This site on HmuV, the putative ATP-binding protein of a gammaproteobacterial hemin ABC transporter, posed a problem of mixed chemistry. Phenylalanines and methionines lay beside glutamates and histidines, so a nanobody had to cover greasy surface without leaving the neighboring polar groups buried and unpaired. All structures and binding effects here came from model predictions, and experiments might show otherwise.

Target sequence: MLELDNVSIKKGTKKILDHVTMAVSAGQVVVIIGPNGAGKSSALKAMTGDYKPDFGRVSLNNRPLKQFSFAELAQLRAVMSQSYEMNFPFSVHEVIEMGAFAFANQLSQYQHQAMFKEVTDLLDVSALLKRNFTHLSGGEQQRVQLARVLLQLFPALELVRERAAAAPYLLIDEPTASLDLFHQYQVMKVAKKMASKGAGVVVVLHDLSLAASFADVIYVMQQGRVVAQGAPAEVLQPDILQSVYQIRAHLHRPNHYFPHLQISTVV

Starting nanobody, numbered sequentially rather than by an antibody scheme: QLQLVESGGGLVQAGGSLRLSCTASGSTDVMGWFRQGPGKEREFVASIGWSGRYPYYVDSVKGRFTISRDNAKNTLYLQMNSLKSEDTAVYYCAAFVWRGSKLEDHWGKGTRVTVSS

The two are predicted to dock like this:
């Protein structure tokens, strides 16, 4: 389990997280939603260890996160942040290969090549491998970064399968931004697949219909606090949508279609 | 702290060759060479990932320069052939390491290469 327990964080004079409690278990897809500035990315950064809590605790598999080395964390979690600008002309192949470093010398060349092929096929980036990463569209860059973090995750999932090792975690900040509709669903299906293999998955999303389609548990954030949590049907209720998003809306779940949000007005 | 130490710079005649080395104090994900000529901004030269299999080069050095690495020695190399006066620069070794959600960059102090006509 990766857990925030009553976490508060200040940046300057602003409390960006205020007594936040949330958790993700092995095999679970957790989605964090909320308006801009609600603290979603800050909650994710608390889970990664990028932000240190002023109050509360962060734990990974019942161990305080601060006790882990970077090498230990690299084998137990893969992280895709919302933005990091690469100012250097790495090839796409090089960017993806960075994922393999956490398990350097623990994989045969055959295993590495098979995993590399699998992640590049899953994210539809095989045709991009020789390109300069900085020349890609924002959506192409996001798919390449997700391929990198999947290449880091795959050896950890193998250890879970072979040795009943501790579950790894996949932490993704807005992976569907700048993607067309096909790739948005493809990325979320990949996240669901990683959970089915035993990973705990946390995804920050803006799209409420994607959250409804793929989350096991949704956490709704507002003003640095968790204001609702539960299954999509329990959380995506008209009263919560109005109080948090200032919209009048209903979650519609038609047969043979993905769920979607029907918005009648803003309030 | 990851430390990078370059060596192998010097004075060479145009058309000549030089081999640069960079030894890292620990393991790295991607390593590369950058250079800064007189009155110019620092520019990318070449990079290579941990596997050693997929080097990448700026167009102006393709076919003349070869980047390689020896992970057992934590050492990066740049073989520079057919040197030109415009290759005159301070050459910097760089290493890039993911720490959580951040890509950290580490730099050597540089080694000077002077190509005389």
């Amino acid at each position: 389990m990766l857990e925030l327990d009553n976490v508060s964080i200040k940046k300057g004079t602003k409390k960006i997280l205020d007594h936040v409690t949330m958790a993700v278990s092995a095999g679970q897809v957790v989605v964090i939603i909320g308006p801009n500035g609600a603290g979603k990315s800050s909650a994710l950064k608390a889970m990664t260890g990028d932000y240190k809590p002023d109050f509360g605790r962060v734990s990974l598999n019942n161990r305080p996160l601060k006790q882990f080395s970077f090498a230990e964390l690299a084998q137990l979690r893969a992280v895709m942040s919302q933005s990091y600008e690469m100012n250097f002309p790495f090839s796409v192949h090089e960017v993806i290969e960075m994922g393999a470093f956490a398990f350097a010398n623990q994989l045969s060349q055959y295993q590495h090549q098979a995993m590399f092929k699998e992640v590049t096929d899953l994210l539809d980036v095989s045709a991009l491998l020789k390109r300069n990463f900085t020349h890609l569209s924002g959506g192409e860059q996001q798919r390449v970064q997700l391929a990198r973090v999947l290449l880091q995750l795959f050896p950890a999932l193998e250890l879970v399968r072979e040795r009943a090792a501790a579950a790894p975690y996949l932490l993704i900040d807005e992976p569907t931004a700048s993607l067309d509709l096909f790739h948005q669903y493809q990325v979320m299906k990949v996240a669901k697949k990683m959970a089915s293999k035993g990973a705990g998955v946390v995804v920050v999303l803006h799209d409420l219909s994607l959250a409804a389609s793929f989350a096991d548990v949704i956490y709704v954030m507002q003003q640095g606090r968790v204001v609702a949590q539960g299954a999509p049907a329990e959380v995506l209720q008209p009263d919560i949508l109005q109080s948090v998003y200032q919209i009048r809306a209903h979650l519609h779940r038609p047969n043979h279609y993905f769920p979607h949000l029907q918005i009648s007005t803003v309030v | 702290q990851l430390q990078l130490v370059e060596s192998g710079g010097g004075l060479v005649q145009a058309g000549g060759s030089l081999r640069l080395s960079c030894t890292a104090s620990g393991s790295t994900d991607v390593m590369g060479w950058f250079r800064q000529g007189p009155g110019k901004e620092r520019e990318f030269v070449a990079s290579i990932g941990w596997s050693g299999r997929y080097p990448y080069y700026v167009d102006s050095v393709k076919g003349r320069f070869t980047i390689s690495r020896d992970n057992a020695k934590n050492t990066l190399y740049l073989q520079m052939n057919s040197l030109k006066s415009e290759d005159t620069a301070v050459y910097y070794c760089a290493a890039f390491v993911w720490r959580g959600s951040k890509l950290e960059d580490h730099w050597g102090k540089g080694t000077r290469v002077t190509v005389s006509s």

At the start, binder Phe34, Phe96 and Trp107 gathered around target Phe88, while binder Val30, Trp98 and Leu103 covered target Met98. Target Phe101 lay against binder Ser27, Asp29 and Trp50. Target Glu94 hydrogen-bonded to the binder's Ser47 and the backbone of its Ile48.

Trial 1, Gly100Ser, was predicted to leave binding essentially unchanged. The glycine had only grazed target Asp50, Arg77 and Val79, whereas the serine hydrogen-bonded to Asp50 and Arg77. Those bonds may have done little more than replace bonds to water. The starting design remained the running best.

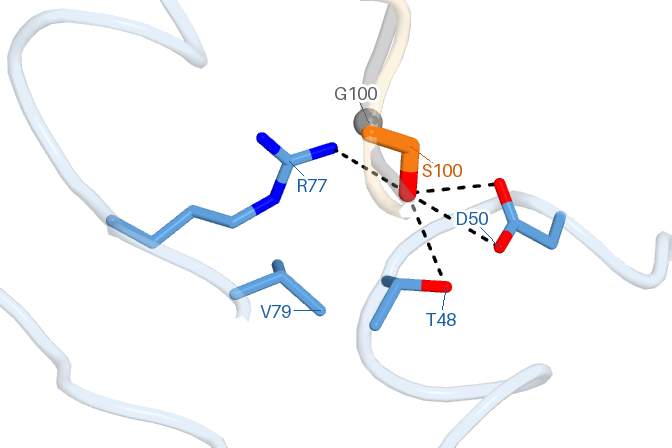
Gly100Ser, with the old residue in gray, the new one in orange and target Thr48, Asp50, Arg77 and Val79 in blue. Throughout, dashed lines are the polar contacts of just the one model drawn; the text goes by what most predictions agree on, which may be fewer bonds.

In trial 2, Tyr54Arg was predicted to impair binding. The tyrosine had rested against target His93, a contact that a flexible, charged side chain might reproduce poorly. The variant could not be placed reliably, so that explanation was tentative. Tyrosine was retained.

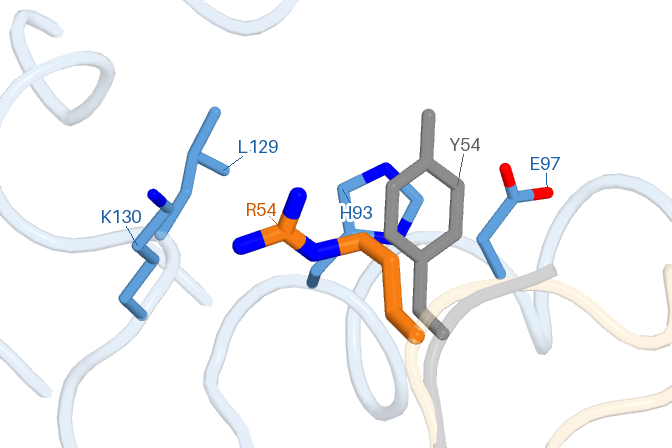
Tyr54Arg, laid onto the earlier design's pose, near target His93, Glu97, Leu129 and Lys130.

Arg53Ala, in trial 3, was predicted to improve binding. The arginine had brushed target Gln109 and Gln113, and the alanine made no lasting contact, so no new interaction explained the gain. Removing a long, charged side chain that did little at the interface may have lowered the cost of docking. This variant became the running best.

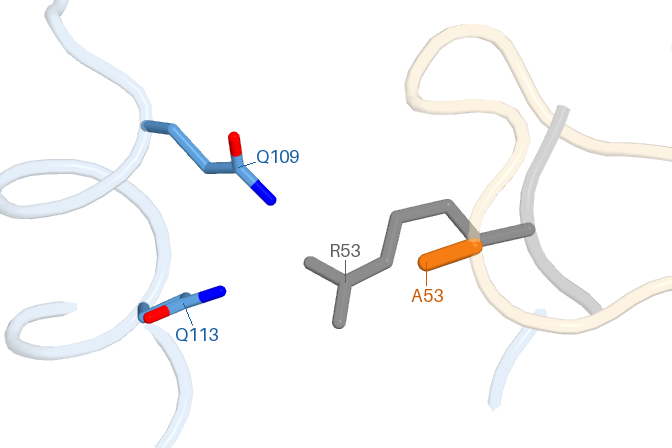
Arg53Ala beside target Gln109 and Gln113.

Trial 4 introduced Ser101Asn, which was predicted to impair binding and was dropped. The serine had hydrogen-bonded to target Asp50 through both its backbone and its hydroxyl. Asparagine is also polar, but its larger amide may not have fitted the same space. Its actual contacts were unclear because the modelled pose was uncertain.

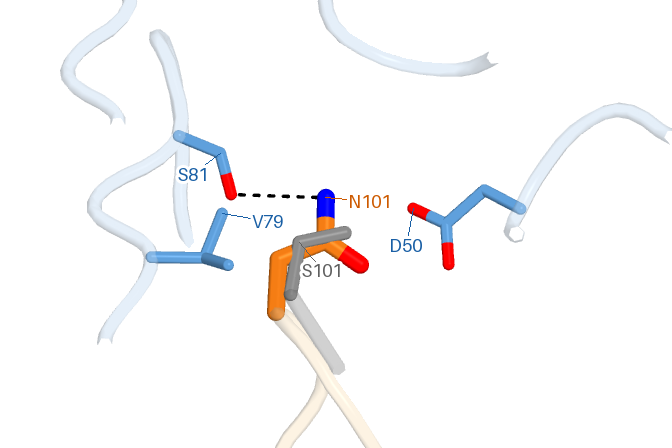
Ser101Asn with target Asp50, Val79 and Ser81.

With Arg99Ile in trial 5, predicted binding stayed about the same. Both side chains lay against target Phe70, suggesting that the ring needed only some hydrocarbon to lean on and gained little from the charge. The running best kept its arginine.

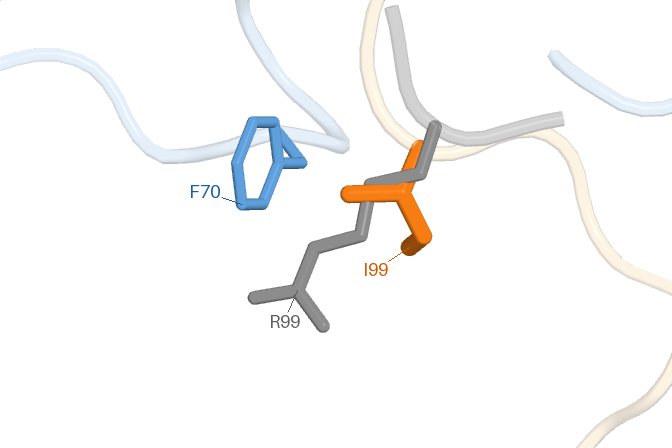
Arg99Ile next to target Phe70.

Trial 6 combined Asp29Tyr, Trp50Arg and Asp105Ile, and was predicted to improve binding. Binder Asp29 had sat against target Met98 and Phe101, nonpolar company for a carboxylate, whereas the tyrosine spread over target Glu97, Ala100, Phe101 and Ala104. Binder Arg50 gave up the tryptophan's contacts with Phe101 and Ala104 and only skimmed target Glu97 and Asn105. Binder Ile105 settled against target Phe88, which the aspartate had hardly reached.

Elsewhere, binder Tyr54 gained contact with target Lys130 and binder Tyr56 with target Asn132, while binder Ser27 left Phe101 and binder Trp107 left Phe88. Replacing acids near the target's aromatic rings plausibly helped, although no mutation was tested alone. All three were carried forward.

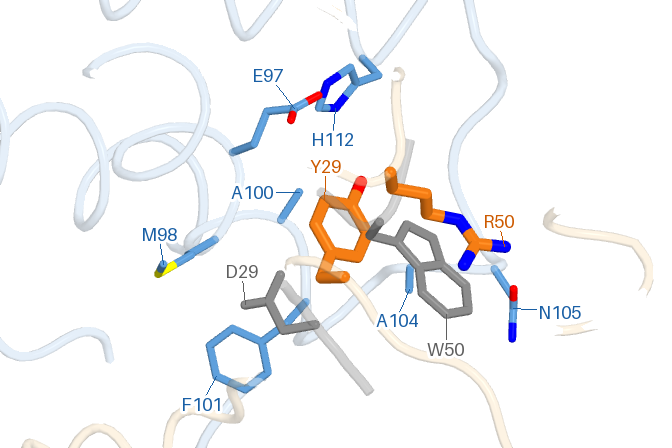
Asp29Tyr and Trp50Arg among target Glu97, Met98, Ala100, Phe101, Ala104 and Asn105.

Ala53Glu, Tyr54Ile and Lys102Gly, made together in trial 7, were predicted to impair binding severely. In the running best, binder Ala53 now touched target His93. Binder Tyr54 lay against target His93, Leu129 and Lys130, with a backbone hydrogen bond to target Ser91. Both positions disengaged as the pose shifted, and binder Trp98 lost target Met98. Binder position 102 had no stable contact in either form, though glycine could have loosened its loop. The set was discarded.

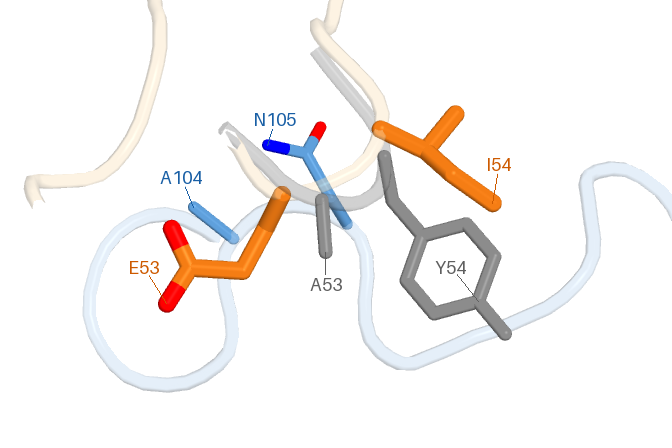
Tyr54Ile and Ala53Glu near target Ala104 and Asn105, with the old binder laid onto the new pose.

Trial 8 brought together Gly49His, Tyr54Thr and Ser101Arg, which were predicted to impair binding greatly and were not kept. Binder Gly49 had lain just within reach of target Glu94 and Glu97, and binder Ser101 had bonded to target Asp50. Enlarging them may have caused crowding, while threonine removed the ring that had covered target His93. No dependable pose emerged to distinguish these possibilities.

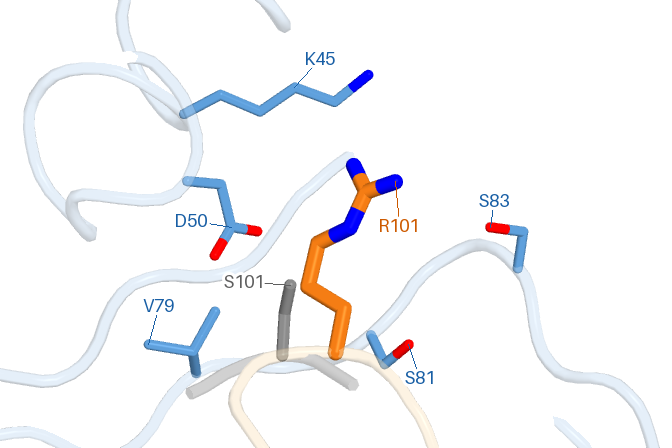
Ser101Arg with target Lys45, Asp50, Val79, Ser81 and Ser83.

In trial 9, Met31Leu, Ser51Asp and Gly52Gln were predicted to improve binding. Binder positions 31 and 52 had no persistent target contact before or after. Binder Ser51 had hydrogen-bonded to target Glu97 through backbone and side chain. The aspartate kept the backbone bond, nestled against target His93 and Glu97, and added a hydrogen bond to target His112, while binder Tyr29 lost touch with Glu97.

Bringing two carboxylates together is normally unfavorable, but the neighboring histidines may have compensated. Indirect help from the other mutations could not be excluded, and all three entered the running best.

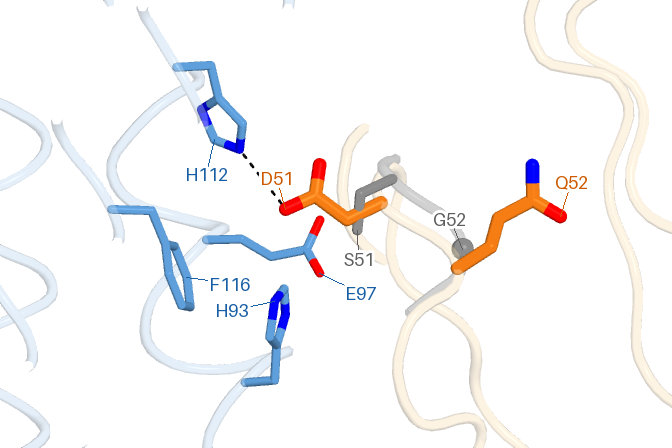
Ser51Asp and Gly52Gln beside target His93, Glu97, His112 and Phe116.

Trial 10 restored three starting residues through Tyr29Asp, Arg50Trp and Asp51Ser, and was predicted to impair binding sharply. Binder Tyr29 had covered target Ala100, Phe101 and Ala104 and hydrogen-bonded to the Ala100 backbone, but aspartate retained only Phe101. Binder Trp50 reached Ala104, yet both it and binder Ser51 lacked the previous backbone bonds to target Glu97, and the bond to target His112 disappeared. The pose shifted, and binder Val30 and Ile48 lost their contacts with target Glu94. The reversions were rejected.

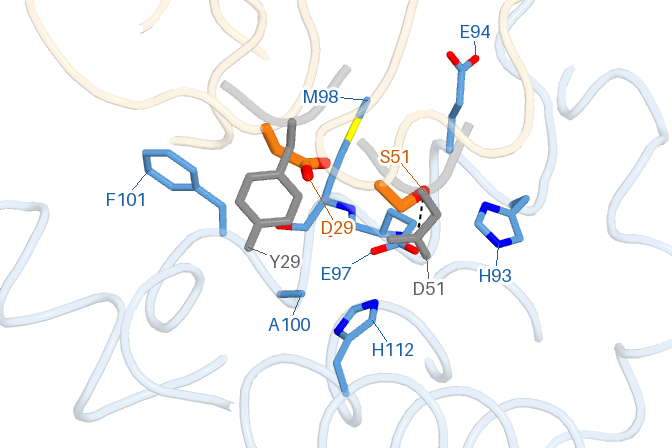
Asp51Ser and Tyr29Asp with target His93, Glu94, Glu97, Ala100, Phe101 and His112.

Tyr29Asp, Tyr54Phe and Lys102Arg made up trial 11 and were predicted to impair binding. The nanobody docked differently, with its Asp29 merely grazing target Ala71 and its Phe54 lying along target Asn105 through Ser108. Binder Arg102 skimmed target Ser81, Ser83 and Glu85, whereas the lysine had had no regular partner. Losing both tyrosines may have unsettled the earlier pose, but the rearrangement obscured individual effects. The running best stood.

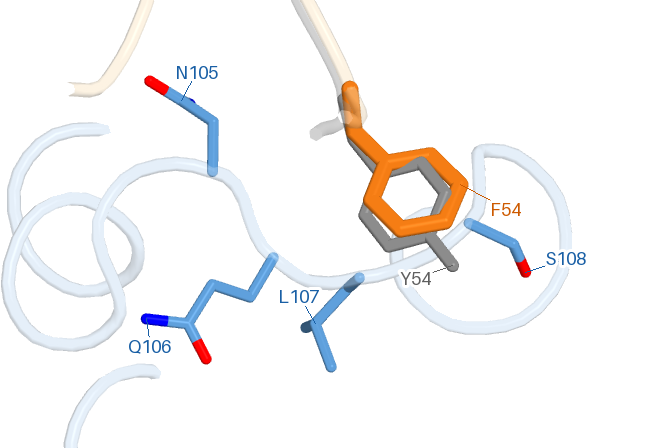
Tyr54Phe by target Asn105, Gln106, Leu107 and Ser108, with the old binder laid onto the new pose.

For trial 12, the mutations were Asp51Asn, Tyr56Met and Phe96Leu, and the prediction was that they would impair binding substantially. Binder Asn51 hydrogen-bonded to target Glu97 but lost target His93 and His112. Binder Met56 traded target Pro89 for Phe90 and Ser91, and touched target Asn132 without the tyrosine's hydrogen bond. Binder Leu96 met target Met86 and Met98 instead of Phe88 and Phe90. The pose shifted, and fresh contacts elsewhere apparently could not offset the lost aromatic and polar pairings. None of these mutations was adopted.

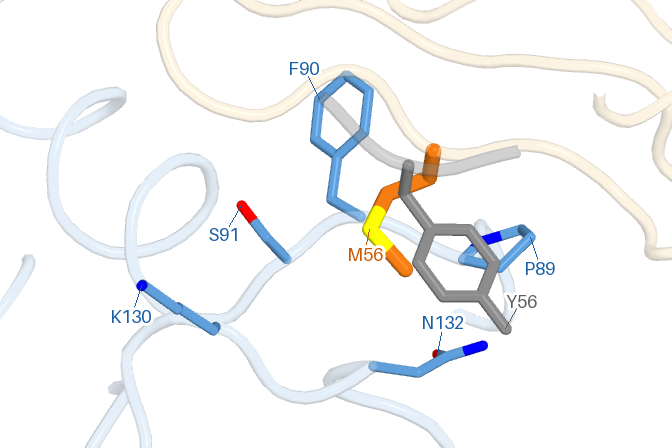
Tyr56Met among target Pro89, Phe90, Ser91, Lys130 and Asn132.

Trial 13 tested Asp51Asn, Tyr54Phe and Pro55Ala, which were predicted to impair binding severely. Binder Asn51 bonded to target His93 but gave up target Glu97 and His112. Binder Phe54 still met target His93 and Lys130, without the contact with target Leu129 or the backbone bond to target Ser91. Binder Ala55 lost the proline's faint contact with target Glu94 and may have made the backbone more flexible. Removing the charge repulsion at binder position 51 did not rescue this combination, which was set aside.

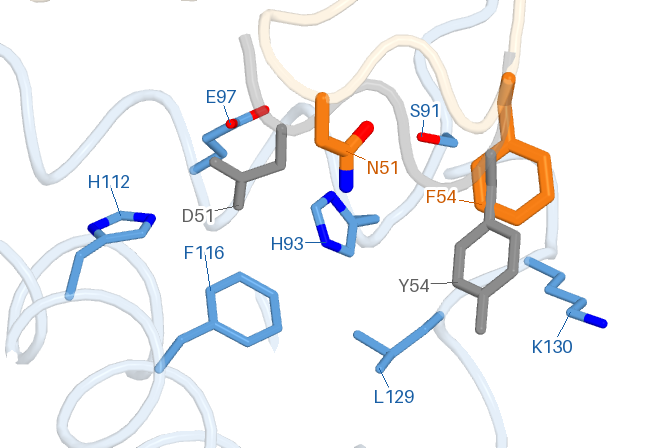
Tyr54Phe and Asp51Asn with target Ser91, His93, Glu97, His112, Leu129 and Lys130.

In trial 14, Tyr29Trp, Ser101Ile and Ile105Tyr were predicted to impair binding by a wide margin. Binder Trp29 covered the tyrosine's patch plus target Glu97 and Met98, bonding to the backbone of Glu97 instead of Ala100. Binder Ser101, by then bonded to target Ser81, gave way to an isoleucine against target Asp50 and Val79. Binder Tyr105 stayed on target Phe88.

Ample packing was therefore not enough. Possible costs were the hydrocarbon placed beside target Asp50 and the loss of the bond between binder Asp51 and target His112. The running best was unchanged.

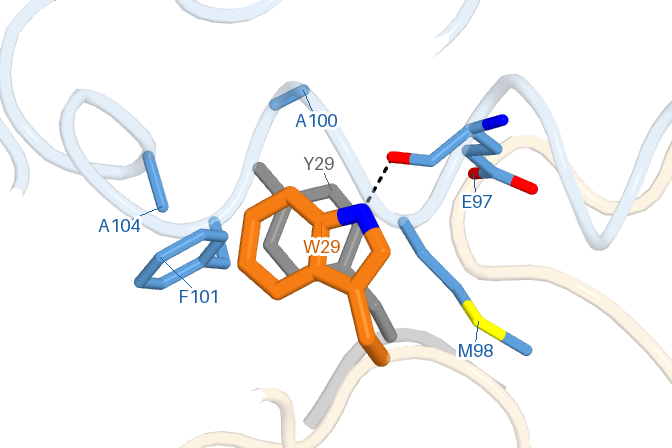
Tyr29Trp against target Glu97, Met98, Ala100, Phe101 and Ala104.

The trial 15 set, Tyr54Ile, Trp98Tyr and Lys102Gly, was predicted to impair binding greatly. Binder Trp98 had lain among target Tyr84, Met86, Met98 and Arg148, surroundings well suited to a broad indole. In a shifted pose, the tyrosine met target Ala74, Phe101 and Gln152 and bonded to the Met98 backbone. Binder Ile54 left the target His93 patch for Gln109, and binder position 102 again had no steady partner. Either aromatic replacement could have driven the loss, and the set was dropped.

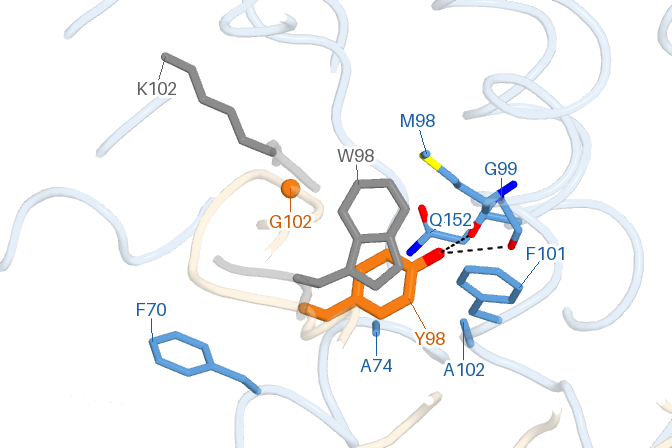
Trp98Tyr and Lys102Gly near target Ala74, Met98, Phe101 and Gln152, with the old binder laid onto the new pose.

Trial 16 joined Val30Leu, Arg50Asn and Tyr54Gln, and was predicted to impair binding heavily. Binder Val30 had fitted against target Phe90, Glu94 and Met98, but leucine held none of them, perhaps because it was too long. Binder Asn50 lost the backbone bond to target Glu97 and only brushed target Ala104. Binder Gln54 kept none of the tyrosine's contacts, and binder Ile48 lost its bond to target Glu94. These mutations were not retained.

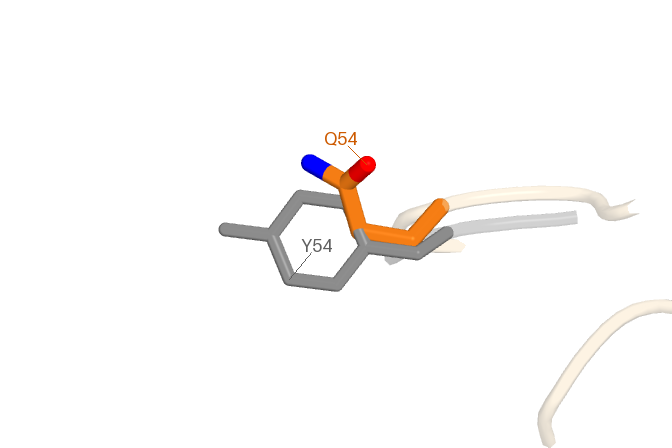
Tyr54Gln, with the old binder laid onto the new pose and no target residue near enough to draw.

The best design overall came from trial 9 and carried Asp29Tyr, Met31Leu, Trp50Arg, Ser51Asp, Gly52Gln, Arg53Ala and Asp105Ile. Together these were predicted to improve binding greatly over the start, with moderate confidence in the modelled interface.

Final sequence: QLQLVESGGGLVQAGGSLRLSCTASGSTYVLGWFRQGPGKEREFVASIGRDQAYPYYVDSVKGRFTISRDNAKNTLYLQMNSLKSEDTAVYYCAAFVWRGSKLEIHWGKGTRVTVSS

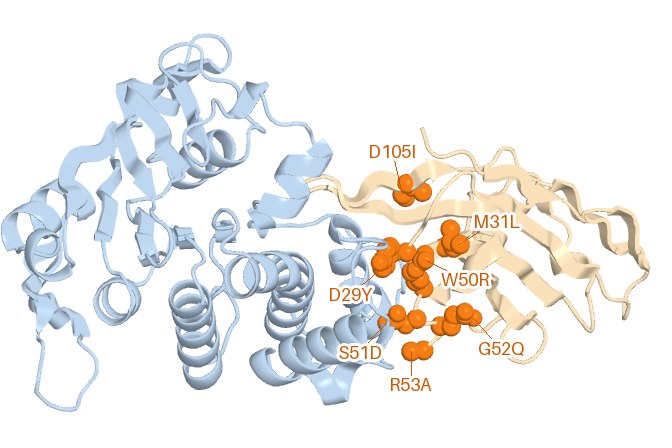
The final complex, with the target in pale blue, the binder in pale orange and side chains that differ from the start as orange spheres.

The predictions favored nonpolar cover for the target's greasy surface: binder Phe34, Phe96 and Ile105 around target Phe88, binder Val30 and Trp98 on target Met98, and binder Tyr29 across target Ala100, Phe101 and Ala104. On the polar side, they favored backbone hydrogen bonds to target Glu94 and Glu97, and binder Asp51 reaching target His112. Binder Tyr54 against target His93 appeared especially worth preserving, since every variant lacking it fared worse, although only the arginine replacement was tested alone.

Single mutations also favored alanine over arginine at binder position 53 and serine over asparagine at 101, while positions 99 and 100 tolerated the changes tried. The other preferences rested on combined mutations or on contacts alone and were less certain. Within those limits, the predictions favored keeping acids away from the target's phenylalanines, avoiding extra bulk at binder positions 30 and 101, and leaving the aromatic side chains at binder positions 29, 54, 56, 96 and 98 intact.